Mutating a minibinder against PTS sugar transporter subunit IIA

The target is PTS sugar transporter subunit IIA from Bacillales, or possibly one domain of it: MLPLSEEVIRLDADAESPIDAIRIAGNLLVQAGKVELAYVESMVQAFQELGAYFVIAPGIALPHSRPDETVKEVCLSLVRLNQPVVFGHPKNDPVQLVCAIAGVDKKAHIQMLRSLASILSDEAKLNEIMRATTADHVLSTMQHS

The starting binder has 66 residues: METPYERYERQMERQLRFFEREARRRGIKPTPQERRALVFYLKILVFYLDDEEVREFIREFLDELE

The two are predicted to dock like this:
């Protein structure tokens, strides 16, 4: 099951830049006590060094960094942007859905990624997430297999 | 010199070729939806996992399709 709750879901965010979007998504995890601020800065640094490789499908970004002691538990956030943001990906820009991901070990991380990928590759579920007006609607969509 | 993005895409290509070879060896024909799901997983996993760990994930993915 995805480790997702309403405290890490935001459906009305305005981001001024890719870095702003990454920080919005990462700070939800900080506020939930799941990661330290240093993990968020590591995600920003990974973007600055590697570019938009984590824009994995049209409109969808999964910012992440390698785990270290700044990750307290496996977690993810989900942010829907009011205005799509250009990250610099040659095919998948602009981005409207940003899910920051943090993992503490490979096994639990893989299980989370299987559930997330299954949901985000399901066109009907993705459409529900894109039109949802409440975090509960998003949670119902993402927790239902 | 290869950019970081080009290196990432090369890793992706290597793992997709492994997937296609292994599926053929097992006589499995993944559906288009199953292929899209695998590509989605790999885009994330090649960042976190080394080649052998990704290949093990691919074997487990195919086990579920058999």
């Amino acid at each position: 099951m995805l480790p997702l709750s309403e405290e890490v879901i935001r459906l009305d965010a305005d981001a001024e830049s890719p870095i702003d979007a990454i920080r919005i998504a990462g700070n939800l995890l900080v506020q939930a006590g799941k990661v330290e601020l240093a993990y968020v800065e590591s995600m920003v640094q990974a973007f600055q060094e590697l570019g938009a490789y984590f824009v994995i499908a049209p409109g969808i970004a999964l910012p992440h960094s390698r785990p270290d002691e700044t990750v307290k538990e496996v977690c993810l956030s989900l942010v829907r942007l009011n205005q799509p943001v250009v990250f610099g990906h040659p095919k998948n820009d602009p981005v409207q859905l940003v899910c920051a991901i943090a993992g503490v070990d490979k096994k639990a991380h893989i299980q989370m990624l299987r559930s997330l990928a299954s949901i985000l590759s399901d066109e009907a579920k993705l459409n529900e997430i894109m039109r949802a007006t409440t975090a509960d609607h998003v949670l119902s969509t993402m927790q239902h297999s | 010199m290869e950019t970081p993005y080009e290196r990432y895409e090369r890793q992706m290509e290597r793992q997709l070729r492994f997937f296609e070879r292994e599926a053929r060896r097992r006589g499995i024909k993944p559906t288009p939806q199953e292929r899209r799901a695998l590509v989605f997983y790999l885009k994330i996993l090649v960042f976190y996992l080394d080649d052998e760990e990704v290949r093990e994930f691919i074997r487990e993915f195919l086990d579920e399709l058999e």

All structures and binding effects here are computational predictions, not measurements.

1. The first variant carries E53V, in the binder's third helix. The starting design, which serves as the reference, cannot be placed reliably on the target, so E53 has no assignable partners. Predicted binding comes out about level with the reference. The variant's placement is just as uncertain, so trading this charge for a small hydrophobic group appears insufficient to settle it. The mutation is dropped.

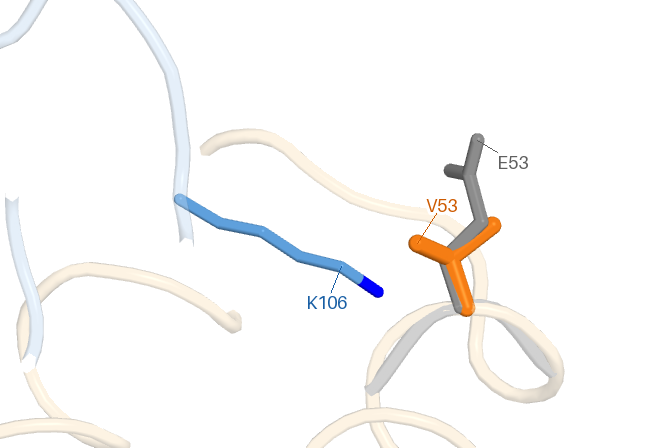
E53V near target K106, with the old binder laid onto the new pose, the old side chain in gray, the new one in orange and the target's residue in blue. Only one of the repeated predictions is pictured each time, with dashes for its possible hydrogen bonds; some don't hold up in repeat predictions, and the text doesn't count them.

2. E53Q and F57Y both alter the third helix, where neither original residue has dependable contacts. The binder bearing them is predicted to hold the target about as well as the reference does. Q53 grazes target K106 and Y57 rests on target I110, but these contacts bring no evident advantage, and neither mutation is kept.

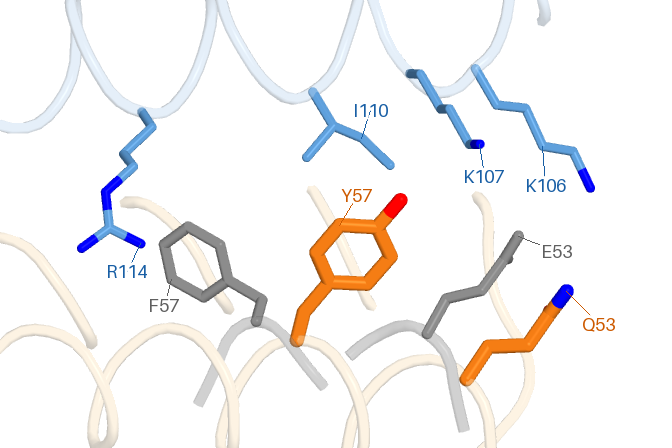
F57Y and E53Q with target K106, K107, I110 and R114.

3. Y41T replaces a large aromatic residue in the second helix, again without a trustworthy pose to show what it touches. In silico, the mutation should raise affinity. The binder now has a defined position, with T41 just brushing target L113, R114 and A117. Since threonine contributes so little contact, the likely benefit is that removing the ring lets the two helices approach. This variant becomes the reference.

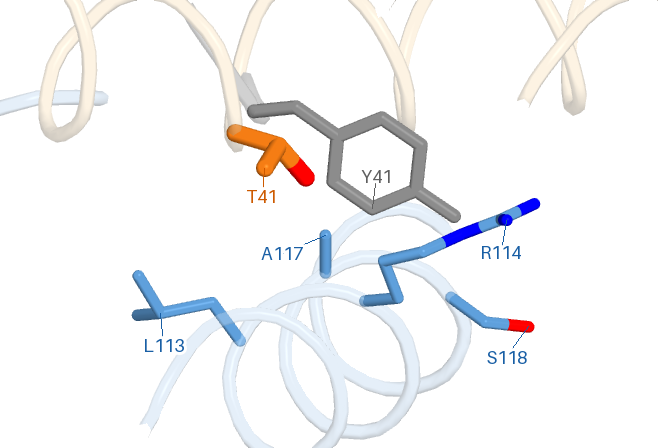
Y41T with target L113, R114, A117 and S118.

4. I44R changes a second-helix residue that nestles against target L62, H64 and L113. In the prediction, it seems to hurt binding severely. The binder no longer settles into a reliable pose, probably because a long, charged side chain is costly to bury in this largely hydrophobic patch. I44 stays.

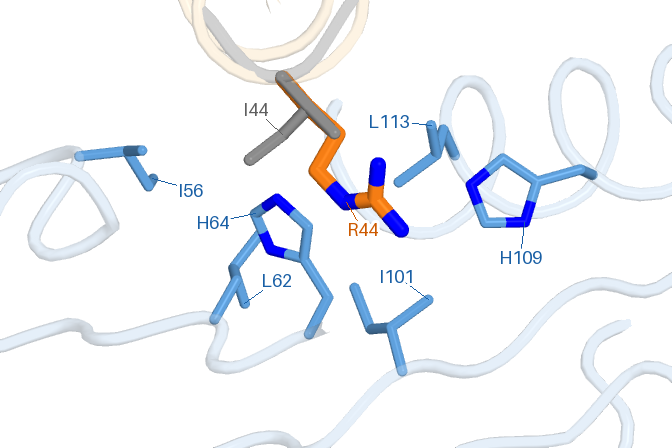
I44R with target I56, L62, H64, I101, H109 and L113.

5. F40Y adds a hydroxyl to a second-helix ring lying against target I56, L62, A117 and L120. Relative to the reference, it is predicted to favor complex formation strongly. Y40 retains I56 and L120 and now meets target A57 and S121. Binder Q33 also gains contact with target S121 and D122, and binder I44 with target F54. Tyrosine may suit a site that is hydrophobic with a polar rim, although no hydrogen bond from the hydroxyl is evident. Y40 is carried forward.

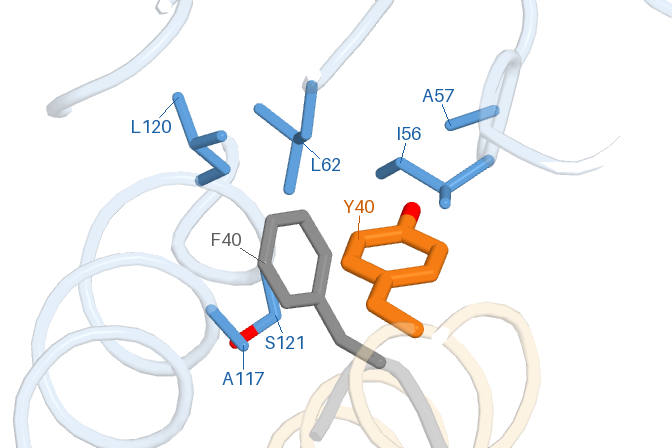
F40Y with target I56, A57, L62, A117, L120 and S121.

6. This variant combines Y5F, A37E and I44V. In the first helix, Y5 skims target H89 and P90. In the second, A37 lightly meets target A117, S118 and S121, while I44 contacts target F54, I56, L62, H64 and L113. Computed binding shows a gain over the reference. F5 sits against target A52, Y53, H89 and P90, and the smaller V44 keeps H64 and L113. E37 forms a salt bridge with target R114, and binder R36 forms another with target E123. Charge pairing and a better-seated ring could both help, but no single mutation can be credited. All three enter the reference.

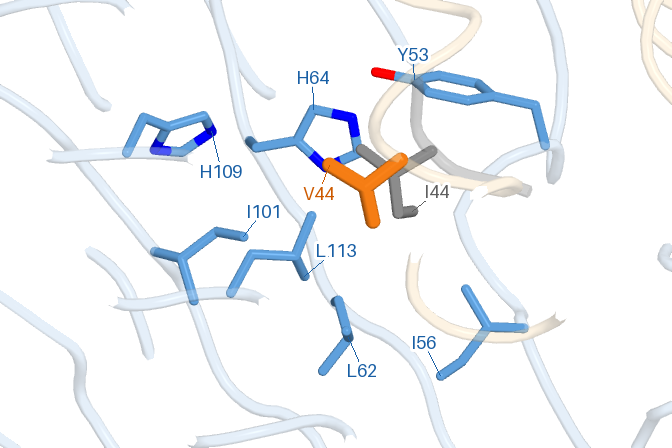
I44V with target Y53, I56, L62, H64, I101, H109 and L113.

7. L45A shortens a second-helix side chain that leans on target I110 and L113. The binder bearing it is expected to stick about as well as the reference. A45 hardly reaches those residues, and the salt bridge from binder R36 to target E123 disappears. Neither the leucine's bulk nor that bridge seems essential here. The reference keeps L45.

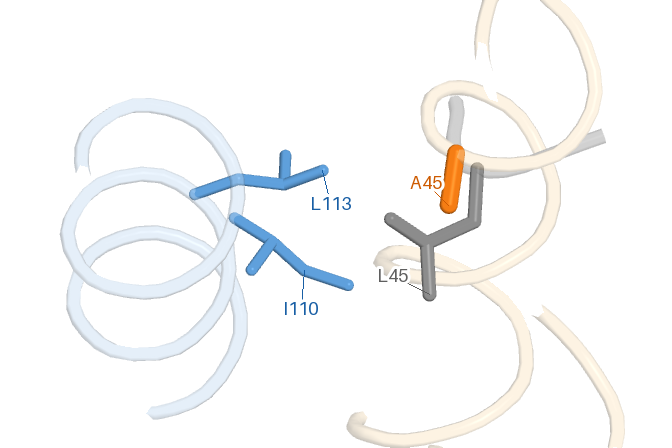
L45A with target I110 and L113.

8. Y8F, F57Y and F61V are made together. Y8, in the first helix, touches target Y53, while F57 and F61, in the third, both lie along target R114. In silico, the combination should lower affinity sharply. No dependable pose remains, so new contacts cannot be read. Losing an aromatic ring beside the arginine is one possible cause, but the three effects cannot be separated. All are discarded.

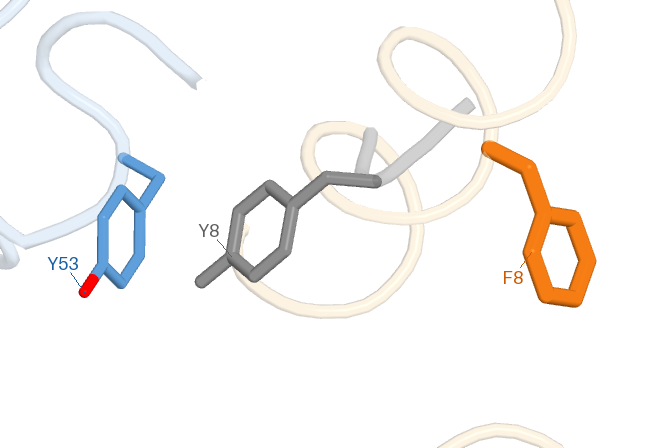
Y8F beside target Y53, with the variant laid onto the earlier design's pose.

9. F47S removes a second-helix ring that contacts target L50, Y53, H64, S65 and R66, at a position whose backbone hydrogen-bonds to R66. The change seems to matter little for predicted binding. S47 keeps Y53 and makes a hydrogen bond to H64, while binder Y48 loses its contact with H64 and its bond to the backbone of target S65. The new bond may compensate in part, but the contacts do not explain why so much packing is dispensable. F47 stays.

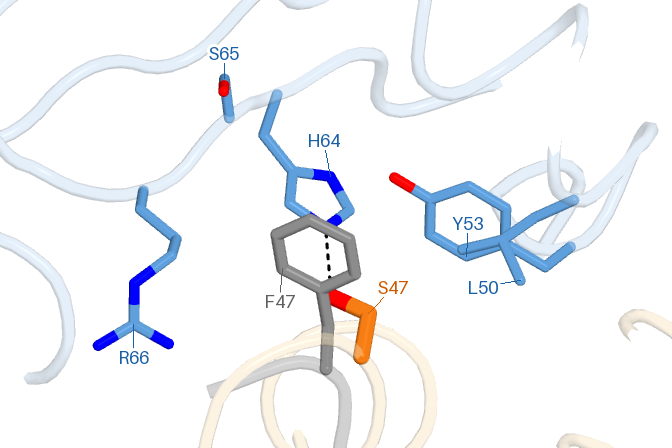
F47S with target L50, Y53, H64, S65 and R66.

10. Y8H is paired with L45A. In the reference, Y8 touches target Y53, and L45 touches target I110 and L113. The pair is predicted to favor complex formation. H8 reaches target L50 as well as Y53, while A45 makes only faint contact. Binder T41 gains target I110, and binder Y48 leaves target H64 and S65 for K106 and a hydrogen bond to the I110 backbone. Because L45A alone was neutral, the gain probably comes from the compact histidine ring, by itself or together with the alanine. Both mutations are carried forward.

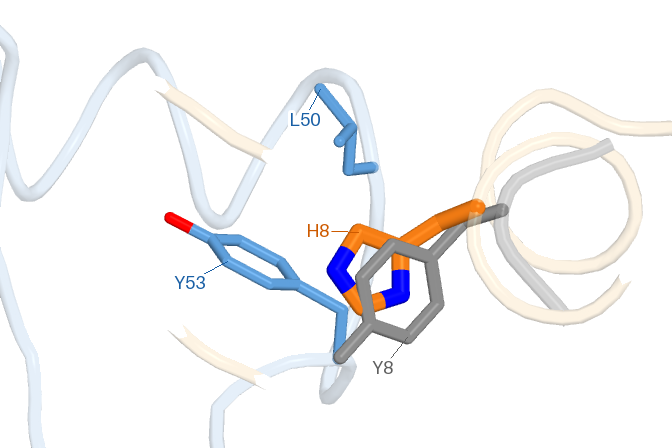
Y8H with target L50 and Y53.

11. H8F puts a nonpolar ring in place of the histidine that contacts target L50 and Y53. Modelled binding shows a loss relative to the reference. F8 touches only Y53, as tyrosine did. This supports the idea that histidine's size or polarity lets it fit against both residues, and H8 is retained.

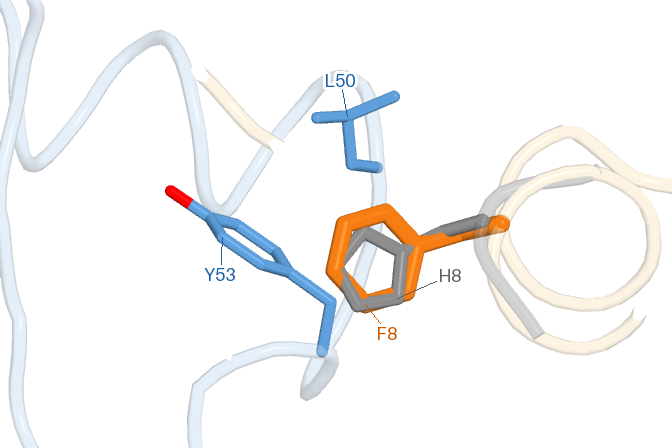
H8F with target L50 and Y53.

12. R36T and Y48W alter opposite ends of the second helix's binding face. R36 contacts target S121 and E123 and hydrogen-bonds to the S121 backbone. Y48 contacts target P67, K106 and H109 and bonds to the I110 backbone. This binder is predicted to stick far worse than the reference. T36 keeps only a contact with S121, and W48 lies against target H64, S65, R66, P67 and H109. Both hydrogen bonds are gone, which plausibly contributes, though each mutation's share is unknown. Neither is kept.

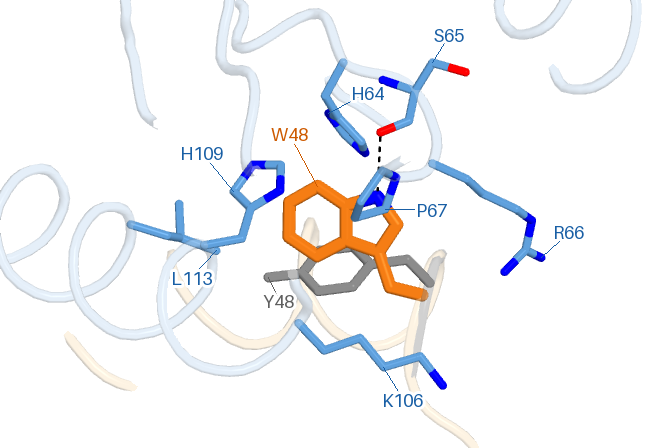
Y48W with target H64, S65, R66, P67, K106, H109 and L113.

13. The next variant carries F5V, H8Y and F57E. F5 lies against target A52, Y53, H89 and P90, H8 against target L50 and Y53, and F57 against target I110 and R114. In silico, affinity should fall steeply. V5 touches target G51, A52 and P90, Y8 loses L50, and E57 loses R114 instead of pairing with it. Binder E37 also loses its salt bridge to R114, although binder E9 gains a hydrogen bond to target H89. Reduced ring packing and the broken bridge may together explain the decline. The reference is unchanged.

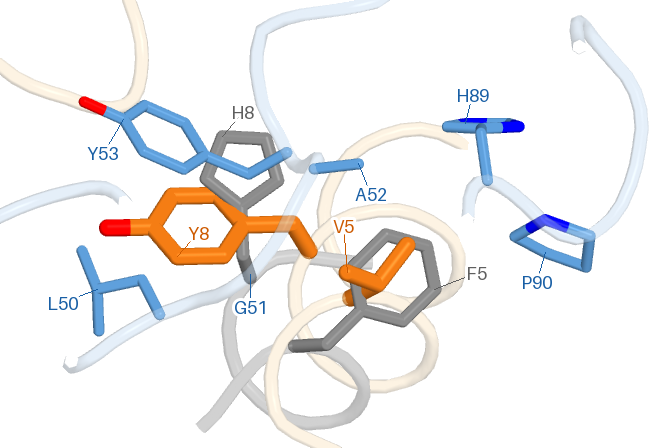
F5V and H8Y with target L50, G51, A52, Y53, H89 and P90.

14. H8N and F47I replace two rings that share target L50 and Y53 as partners, with F47 also reaching target A46, H64, S65 and R66. The pair seems to hurt predicted binding badly. N8 only brushes L50 and Y53, while I47 keeps those residues and the backbone bond to R66 but loses the rest. Binder Y48 loses K106 and its bond to I110 on the target. Since serine was tolerated at position 47 in an earlier reference, losing that ring may not be the whole cause. Both mutations are dropped.

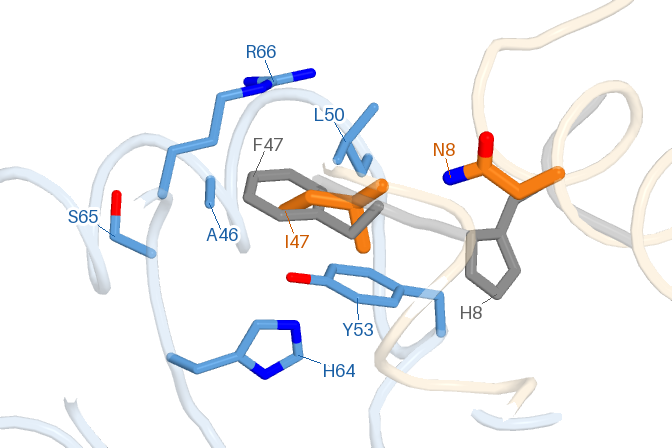
F47I and H8N with target A46, L50, Y53, H64, S65 and R66.

15. R36G is combined with A45L, which restores the original leucine. R36 engages target S121 and E123, while A45 sits at the fringe of target I110 and L113. Relative to the reference, the pair is expected to disfavor complex formation. L45 regains fuller contact, but G36 scarcely meets S121, and binder Q33, E37 and T41 lose contact with target S121, A117 and I110, respectively. Glycine removes the arginine's hydrogen bond and may loosen the helix, though the leucine could also contribute. Neither is adopted.

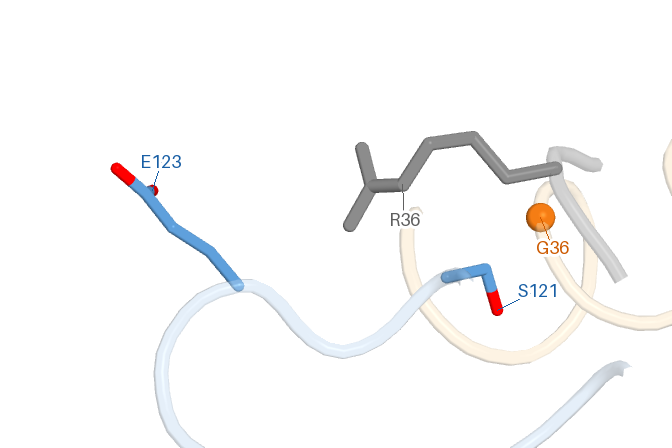
R36G with target S121 and E123.

16. Y40H shrinks the ring that spans target I56, A57, L120 and S121. Computed binding shows a large loss relative to the reference. H40 touches target I56, A117 and S121 but misses A57 and L120, and binder Y48 shifts from target K106 and I110 back toward H64 and S65. Histidine is probably too short and polar to cover the site as tyrosine does. Y40 stays.

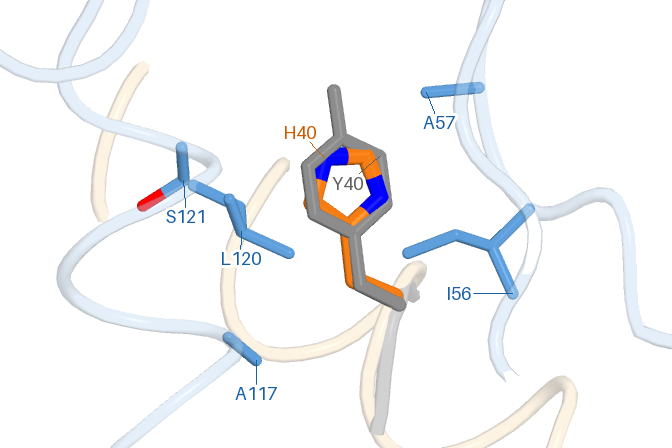
Y40H with target I56, A57, A117, L120 and S121.

17. R36A removes the side chain that contacts target E123 and hydrogen-bonds to the backbone of target S121. The binder bearing it is predicted to stick less well than the reference. A36 only grazes S121. Farther away, binder T41 and Y48 lose their interactions with target I110, and binder L49 leaves target K106. Alanine suits a helix, so the loss suggests that arginine's reach and hydrogen bonding matter, in keeping with the threonine and glycine variants. R36 is retained.

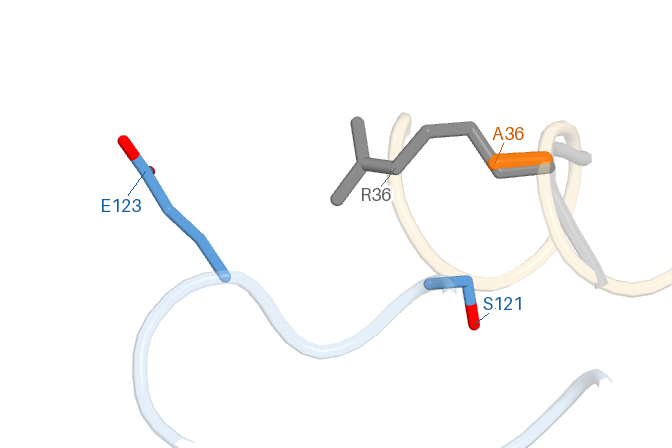
R36A with target S121 and E123.

The best design overall is variant 10, which carries Y5F, Y8H, A37E, F40Y, Y41T, I44V and L45A. It has a confidently modelled interface and is predicted to bind far better than the starting design.

Its sequence is: METPFERHERQMERQLRFFEREARRRGIKPTPQERRELVYTLKVAVFYLDDEEVREFIREFLDELE

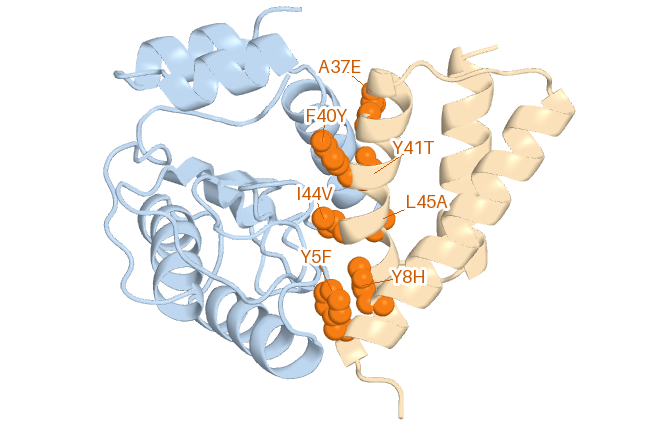
The whole final complex, with the target in pale blue, the binder in pale orange and the side chains that differ from the start as orange spheres.

For this target, the predictions favor an interface centered on the binder's second helix. Position 40 does best with tyrosine, spanning target I56, A57, L120 and S121. Position 41 favors a small residue such as threonine beside target I110 and L113, and position 44 a modest hydrophobic one against target L62, H64 and L113. Around this core, binder R36 hydrogen-bonds to the target's S121 backbone, binder Y48 bonds to its I110 backbone, and binder E37 pairs with its R114. The separate contributions of E37 and Y48 remain untested.

The flanking helices extend the interface. In the first, histidine is favored at position 8 against target L50 and Y53, with F5 nearby against target H89 and P90. In the third, F57, F61 and the salt-bridging E64 gather around target R114, while E53 pairs with target K106, though none of these is shown to be essential. Positions 45 and 47 each tolerate a smaller residue in the setting tested.

The predictions argue against arginine at binder position 44, tyrosine at 41, histidine at 40, phenylalanine at 8 and a short side chain at 36. Variants that replace several contacting rings at once also tend to fare poorly in the models.